The target is mannose-6-phosphate isomerase from Pseudomonadota: MPHPMKLSRADWLRGPDRWRGHVDGARFGAGVTVLFYATETVGEGPKLHVHTYDEIFVIRQGRARFTIGDETIDAEEGDVLFGPANVPHKFVNLGPGRLDTVDIHHSPEWVQTNLE

Our starting binder is an antibody Fv, its heavy chain (HC) and light chain (LC) each numbered sequentially: VH: EVKLHQSGAELVNPGASVKISCKAPGYSKNLNILEWVKQRPGHGLEWIGEIAISIGVTNYNEKFKDKATFTADTSSNTAYMQLSSLTSDDSAVYYCAKYTFKYWGQGTTVTVSS VL: DIELTQSPSSMYASLGERVTITCKASQDIYDDLNWFQQKPGKSPKTLIYHATELEDGVPSRFSGSGSGQDYSLIISSLEFEDMGIYYCLQDFSIPYTFGGGTKLELK

Predicted starting complex, target first:
Amino acid sequence: MPHPMKLSRADWLRGPDRWRGHVDGARFGAGVTVLFYATETVGEGPKLHVHTYDEIFVIRQGRARFTIGDETIDAEEGDVLFGPANVPHKFVNLGPGRLDTVDIHHSPEWVQTNLE
Amino acid sequence: EVKLHQSGAELVNPGASVKISCKAPGYSKNLNILEWVKQRPGHGLEWIGEIAISIGVTNYNEKFKDKATFTADTSSNTAYMQLSSLTSDDSAVYYCAKYTFKYWGQGTTVTVSS
Amino acid sequence: DIELTQSPSSMYASLGERVTITCKASQDIYDDLNWFQQKPGKSPKTLIYHATELEDGVPSRFSGSGSGQDYSLIISSLEFEDMGIYYCLQDFSIPYTFGGGTKLELK
Repeated sequence: MPHPMKLSRADWLRGPDRWRGHVDGARFGAGVTVLFYATETVGEGPKLHVHTYDEIFVIRQGRARFTIGDETIDAEEGDVLFGPANVPHKFVNLGPGRLDTVDIHHSPEWVQTNLE
Repeated sequence: EVKLHQSGAELVNPGASVKISCKAPGYSKNLNILEWVKQRPGHGLEWIGEIAISIGVTNYNEKFKDKATFTADTSSNTAYMQLSSLTSDDSAVYYCAKYTFKYWGQGTTVTVSS
Repeated sequence: DIELTQSPSSMYASLGERVTITCKASQDIYDDLNWFQQKPGKSPKTLIYHATELEDGVPSRFSGSGSGQDYSLIISSLEFEDMGIYYCLQDFSIPYTFGGGTKLELK
């Protein structure tokens, strides 16, 4: 059985933003990967892509427009969205201000097929 | 200025095994993943694998899975890499490095004699 | 495995010259690209992490750029102490892989 452990932000932070990076579960024997995404730029966001596994999006701050399959869903702070396996998705910062999300991949590794 | 301290150079016979140690300065830290890297002249740098010292989780580069074995002693913050069935191809400098490769040990030269 | 193609494999440059070394990944690595300098007989030393972030204590003449599959290390004005071998490394997915290296020599 894996032992409990803690990662500090310094261990996963990528770049100058306080909330960008990823924590791949394979490094600890965990079955999920956590991505931290943030942007100050309205209209910015991940381009259309797909995973072979489920993804959950948690809106920590701001407003986003998601495209998940044929659906368009506007989300705000506190909302949780589900992106099913093999269903293409993207999202953009609607503004005003910063968008901050935590994205949970049901996979020990981040695997992505870009469609745009 | 934080340095990882590796065990000294080894001169060994073909077919033997060698065990390299890597000691990190002490910490009660939440993250203690050590990377192992091989460097041969003319072959650049190769990632061998990693070990999460506190929990014993290992990830090996498939190329080295039958060559290298990682262990650790959590109480001394020391990681070990054993190389088995040594051949001349195993003659190299071996480095340990901390997660994200920010800190590197001084290297351990292994020379497999003829 | 993710391949990193580093160019050039070696070069000569004059003091004060702007130097650019490139690293191309075989797939998107989401800025998980690091640059190292290695001097003869020494361990690698981190220069840049996460594509563009300068490591503490590294001179500001070093910078990183790029995204996706294409990344560069730039030395704005070459100094004598910058001679050595430079490597890129992707730490996006296991197995982590290094570029082939760029030997930088004084002209």

Every structure and binding outcome here is a computed prediction, not a measurement.

We begin with HC Leu31Ile/LC Phe92Pro. The leucine only grazes target Met5, Lys6 and Asp11, while the phenylalanine rests against target Trp110. With these swaps on the binder, predicted binding is far down from the starting design, our current lead. No reliable pose emerges. Losing an aromatic neighbour for the tryptophan may hurt, but either swap could be responsible.

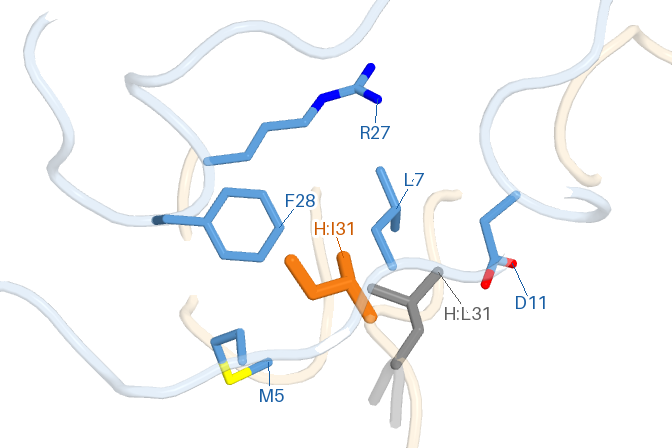
HC Leu31Ile, with the old side chain gray, the new one orange, and target Met5, Leu7, Asp11, Arg27 and Phe28 blue. The close-ups each come from a single predicted structure, whose polar contacts are dashed; the text goes by what most predictions agree on, which may be fewer bonds.

Next is HC Tyr99Leu/LC Tyr30Asp. HC Tyr99 lies against target Asp11 and Arg27, LC Tyr30 against target Trp110 and Gln112, and they hydrogen-bond to the arginine and glutamine respectively. If I had to sum up the prediction in a word, it'd be worse. The new contacts are uncertain, but I suspect neither smaller side chain replaces a broad ring.

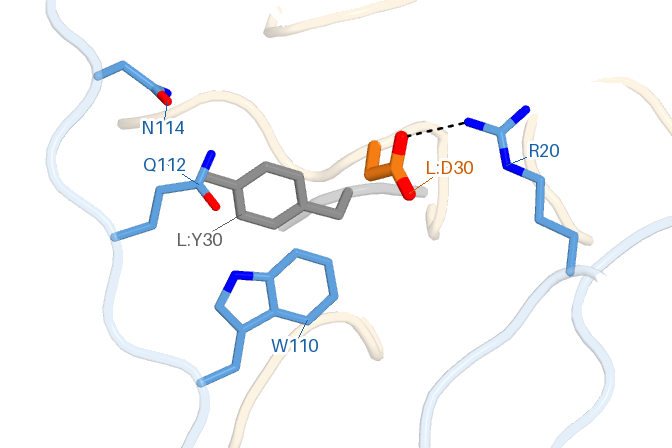
LC Tyr30Asp beside target Arg20, Trp110, Gln112 and Asn114.

LC Asp32Glu lengthens a residue that forms a salt bridge with target Arg14 and a hydrogen bond with target His22. This variant is expected to bind less avidly than the current lead. Its placement is unclear. The charge is unchanged, so perhaps the extra carbon misaligns the carboxylate.

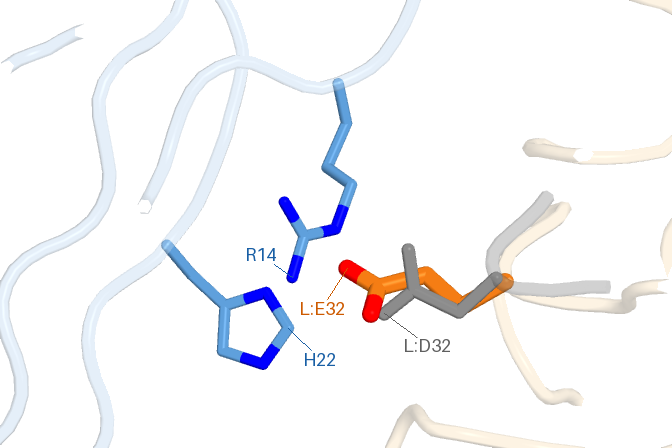
LC Asp32Glu with target Arg14 and His22.

In HC Asn30Ser/LC Tyr96Thr, the outgoing asparagine touches target Lys6 and the tyrosine hydrogen-bonds to target Arg27. Predicted binding is down against the current lead. I have no dependable structure, though threonine is probably too short to reach that arginine.

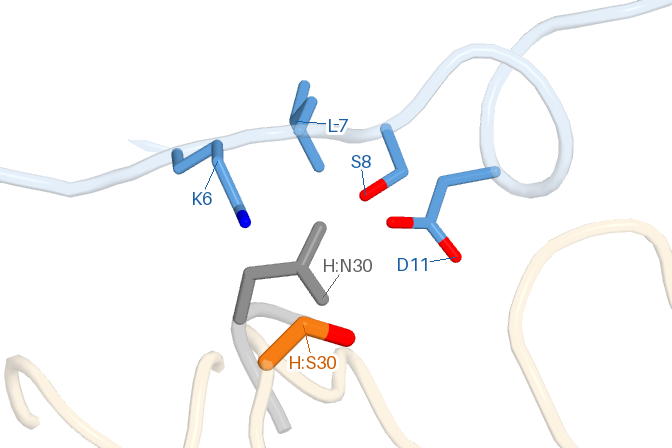
HC Asn30Ser near target Lys6, Leu7, Ser8 and Asp11.

LC Tyr30Gly/LC Asp32Glu changes both the ring against target Trp110 and Gln112 and the acid facing target Arg14 and His22. The computed verdict, in two words: far worse. No clear pose results. The drop exceeds that of LC Asp32Glu alone, suggesting that glycine costs packing or loosens the loop.

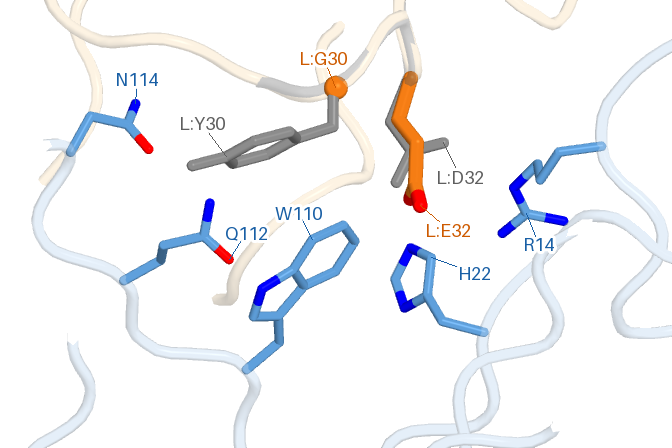
LC Tyr30Gly/LC Asp32Glu laid onto the earlier design's pose, with target Arg14, His22, Trp110 and Gln112.

LC Asp32Gln/LC Tyr96Asp replaces that same acid, plus the tyrosine bonded to target Arg27. By prediction, this variant should bind far less avidly than the current lead. Its contacts are unresolved, but it may disturb the hold on target Arg14 and Arg27 at once.

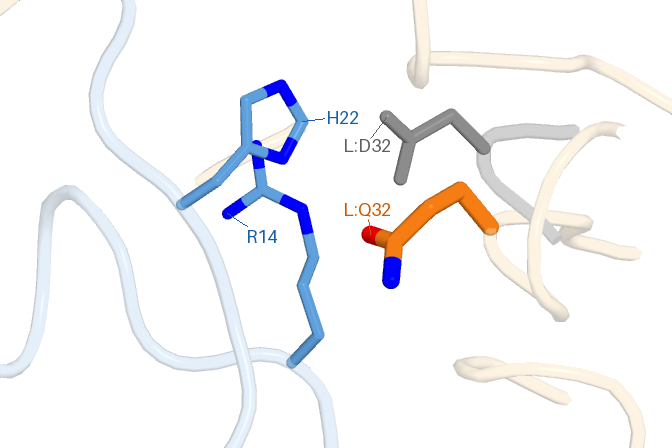
LC Asp32Gln with target Arg14 and His22.

Now take LC Asp91Arg, where the aspartate makes another salt bridge to target Arg14. With this swap, modelled binding is down. The pose is uncertain, but a positive charge facing an arginine would likely turn attraction into repulsion.

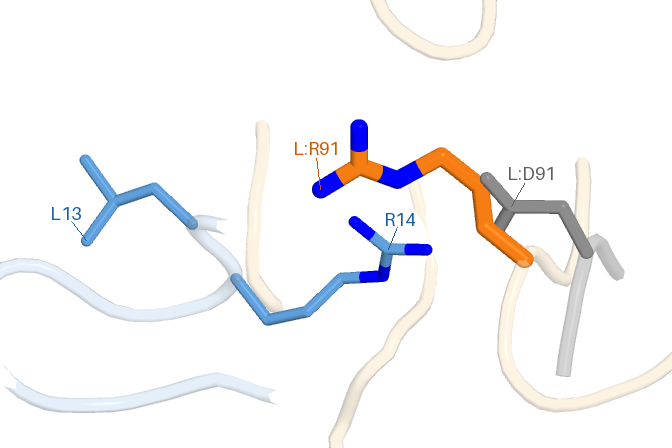
LC Asp91Arg beside target Leu13 and Arg14.

HC Ser54Pro changes a serine that just brushes target His3. In a word, the prediction is neutral, and we keep the current lead. Proline makes no lasting target contact, so little seems to be at stake here.

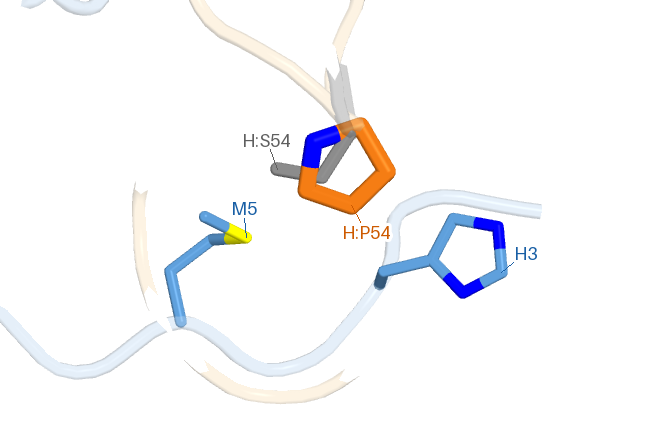
HC Ser54Pro near target His3 and Met5.

HC Ile33Glu/HC Tyr99Glu replaces two residues that press against target Arg27, the tyrosine also hydrogen-bonding to it and touching target Asp11. Expected binding is far less avid than the current lead's, with no trustworthy pose. HC Glu35 and HC Glu50 already pair with that arginine, so more acids may sacrifice packing while crowding negative charge near the target's aspartate.

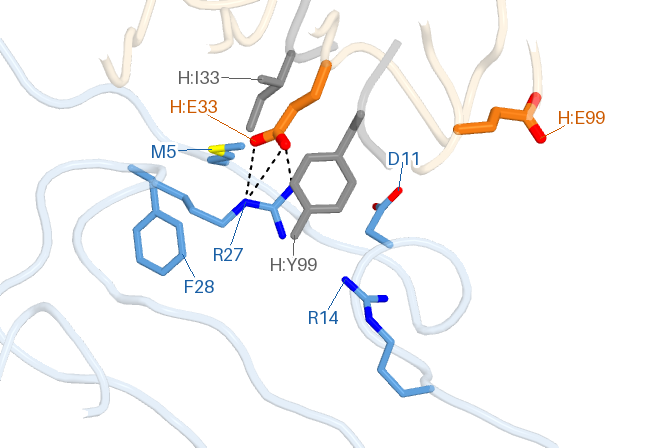
HC Ile33Glu/HC Tyr99Glu among target Met5, Asp11, Arg14, Arg27 and Phe28.

HC Thr100Pro sits in the third heavy-chain binding loop, where threonine scarcely reaches target Arg14. Predicted binding is up, and this becomes the current lead. Proline meets target Asp11, HC Asn32 picks up target Leu7, and HC Ile33 and HC Ala52 reach target Met5. Proline's restricted backbone may settle the loop so that the heavy chain seats more closely.

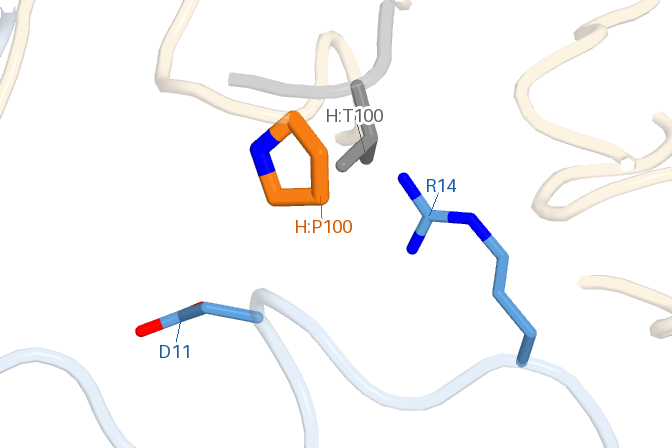
HC Thr100Pro with target Asp11 and Arg14.

On that background comes LC Tyr30Asp/LC Phe92Met. Both outgoing rings touch target Trp110, and the phenylalanine also meets target His22. My summary of the prediction: far worse. The binder cannot be placed with confidence; stripping both rings from the tryptophan while adding a charge may be too much.

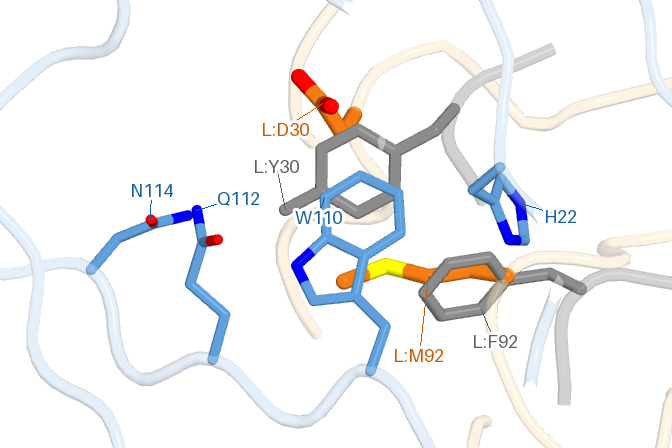
LC Tyr30Asp/LC Phe92Met beside target His22, Trp110, Gln112 and Asn114.

HC Lys29Asn alters a residue in the first heavy-chain loop with no consistent target contact. The variant is expected to bind about as avidly as the current lead, which stays. Asparagine finds no partner either, which probably explains the indifference.

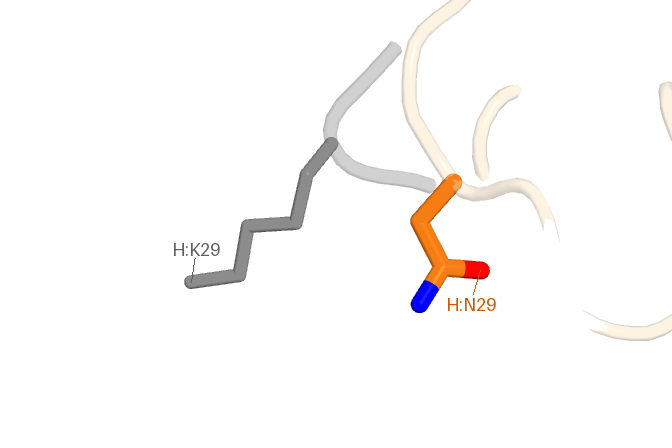
HC Lys29Asn, with the old binder laid onto the new pose and no target residue close enough to draw.

Consider LC Phe92Met/LC Pro95Arg, in the third light-chain loop. The phenylalanine lies against target His22 and Trp110, while the proline has no regular target partner. Predicted binding is sharply up, making this the current lead.

LC Arg95 forms a salt bridge with target Glu109. LC Met92 nestles against target Trp110 and Gln112, and its backbone hydrogen-bonds to target His22. Elsewhere, LC Ile94 gains contact with target Asp24, while LC Asp32 loses its hydrogen bond to target His22 and HC Ser54 loses one to target Pro4's backbone. The new charge pair and methionine's flexible fit may both help, but I can't separate them.

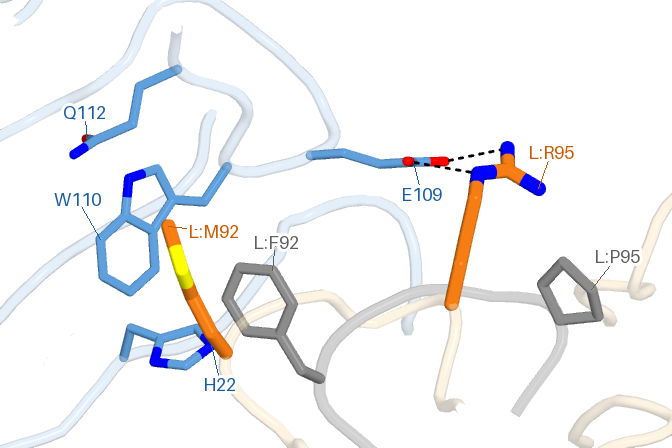
LC Phe92Met/LC Pro95Arg with target His22, Glu109, Trp110 and Gln112.

HC Ala52Ser/LC Tyr49Ile changes an alanine touching target Met5 and a framework tyrosine skimming target Arg14. The prediction, in a word: worse. Neither newcomer holds a target contact. Hydrogen bonds appear elsewhere, but HC Ile33 loses target Met5 and Leu7, and HC Lys98 loses a salt bridge to target Asp11. Polar serine may suit that greasy patch poorly, though the framework swap could contribute.

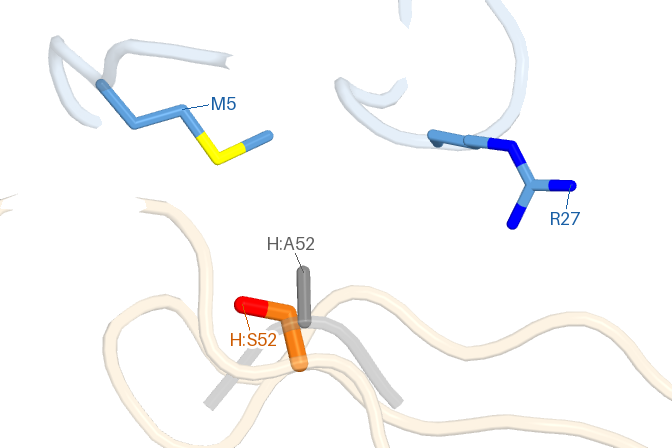
HC Ala52Ser near target Met5 and Arg27.

HC Ile55Leu reshapes a side chain tucked against target His3, Met5 and Phe28. It is predicted to bind about as avidly as the current lead, so isoleucine stays. Leucine touches the same residues, suggesting that either hydrophobic shape serves.

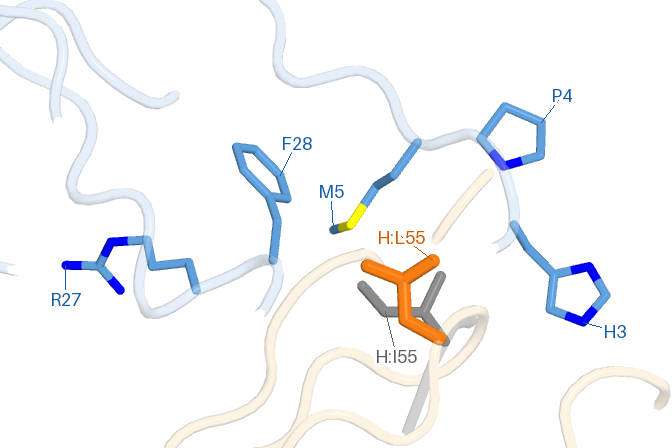
HC Ile55Leu against target His3, Met5 and Phe28.

In HC Asn30Thr/LC Asp32Tyr, the asparagine by now has no stable target contact, and the aspartate only grazes target Arg14, His22 and Trp110. Predicted binding is up, and both swaps join the current lead. Threonine stays unengaged, but tyrosine fits against those residues and target Gly21, hydrogen-bonding to the glycine's backbone. LC Asp91 gains a backbone hydrogen bond to target His22, while LC Tyr30 loses its bonds to target Gln112 and Asn114. The ring plausibly fills underused space, although neither swap is tested alone.

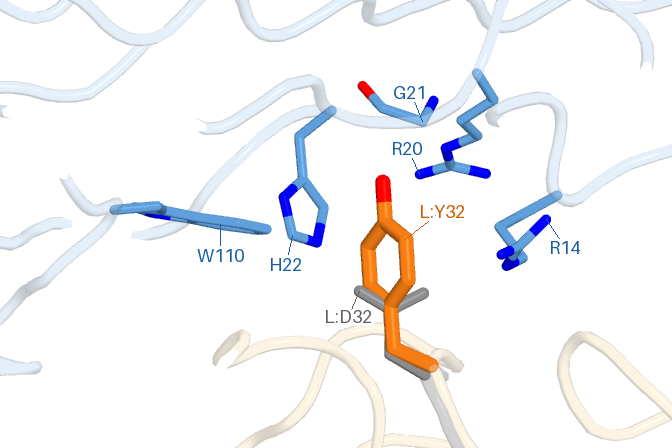
LC Asp32Tyr among target Arg14, Gly21, His22 and Trp110.

The best design overall carries HC Asn30Thr/HC Thr100Pro and LC Asp32Tyr/LC Phe92Met/LC Pro95Arg. It has a confidently modelled interface and far better predicted binding than the start: VH: EVKLHQSGAELVNPGASVKISCKAPGYSKTLNILEWVKQRPGHGLEWIGEIAISIGVTNYNEKFKDKATFTADTSSNTAYMQLSSLTSDDSAVYYCAKYPFKYWGQGTTVTVSS VL: DIELTQSPSSMYASLGERVTITCKASQDIYDYLNWFQQKPGKSPKTLIYHATELEDGVPSRFSGSGSGQDYSLIISSLEFEDMGIYYCLQDMSIRYTFGGGTKLELK

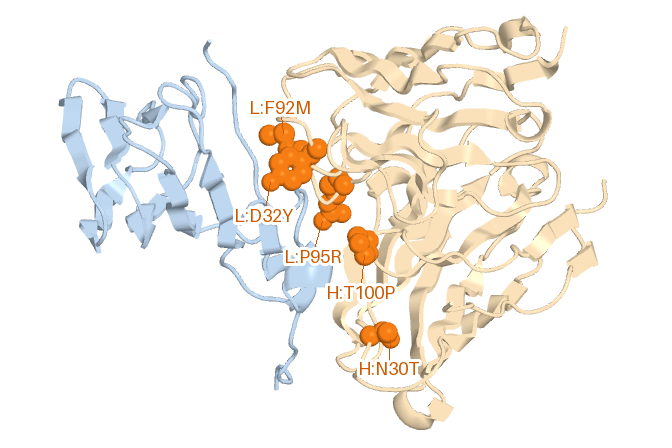
The whole final complex, with the target pale blue, the binder pale orange and side chains that differ from the start as orange spheres.

So what does this target want? The predictions favor surrounding its Arg14 and Arg27 with both acids and packing surfaces. Target Arg27 takes salt bridges from HC Glu35 and HC Glu50, packing from HC Ile33 and HC Tyr99, and a hydrogen bond from LC Tyr96. Target Arg14 pairs with LC Asp91 and lies against LC His50, LC Tyr32 and HC Pro100, the only gain traced to a single swap.

Around that core, they favor nonpolar side chains at HC 52 and HC 55 for the target's Met5 and Phe28 patch, an aromatic at LC 32 and methionine at LC 92 near target His22 and Trp110, and a positive charge at LC 95 opposite target Glu109.

They disfavor arginine at LC 91 and glutamate at LC 32. On the less direct evidence of paired swaps, they also disfavor trading the tyrosines at HC 99, LC 30 and LC 96 for smaller or acidic residues, even beside a target arginine.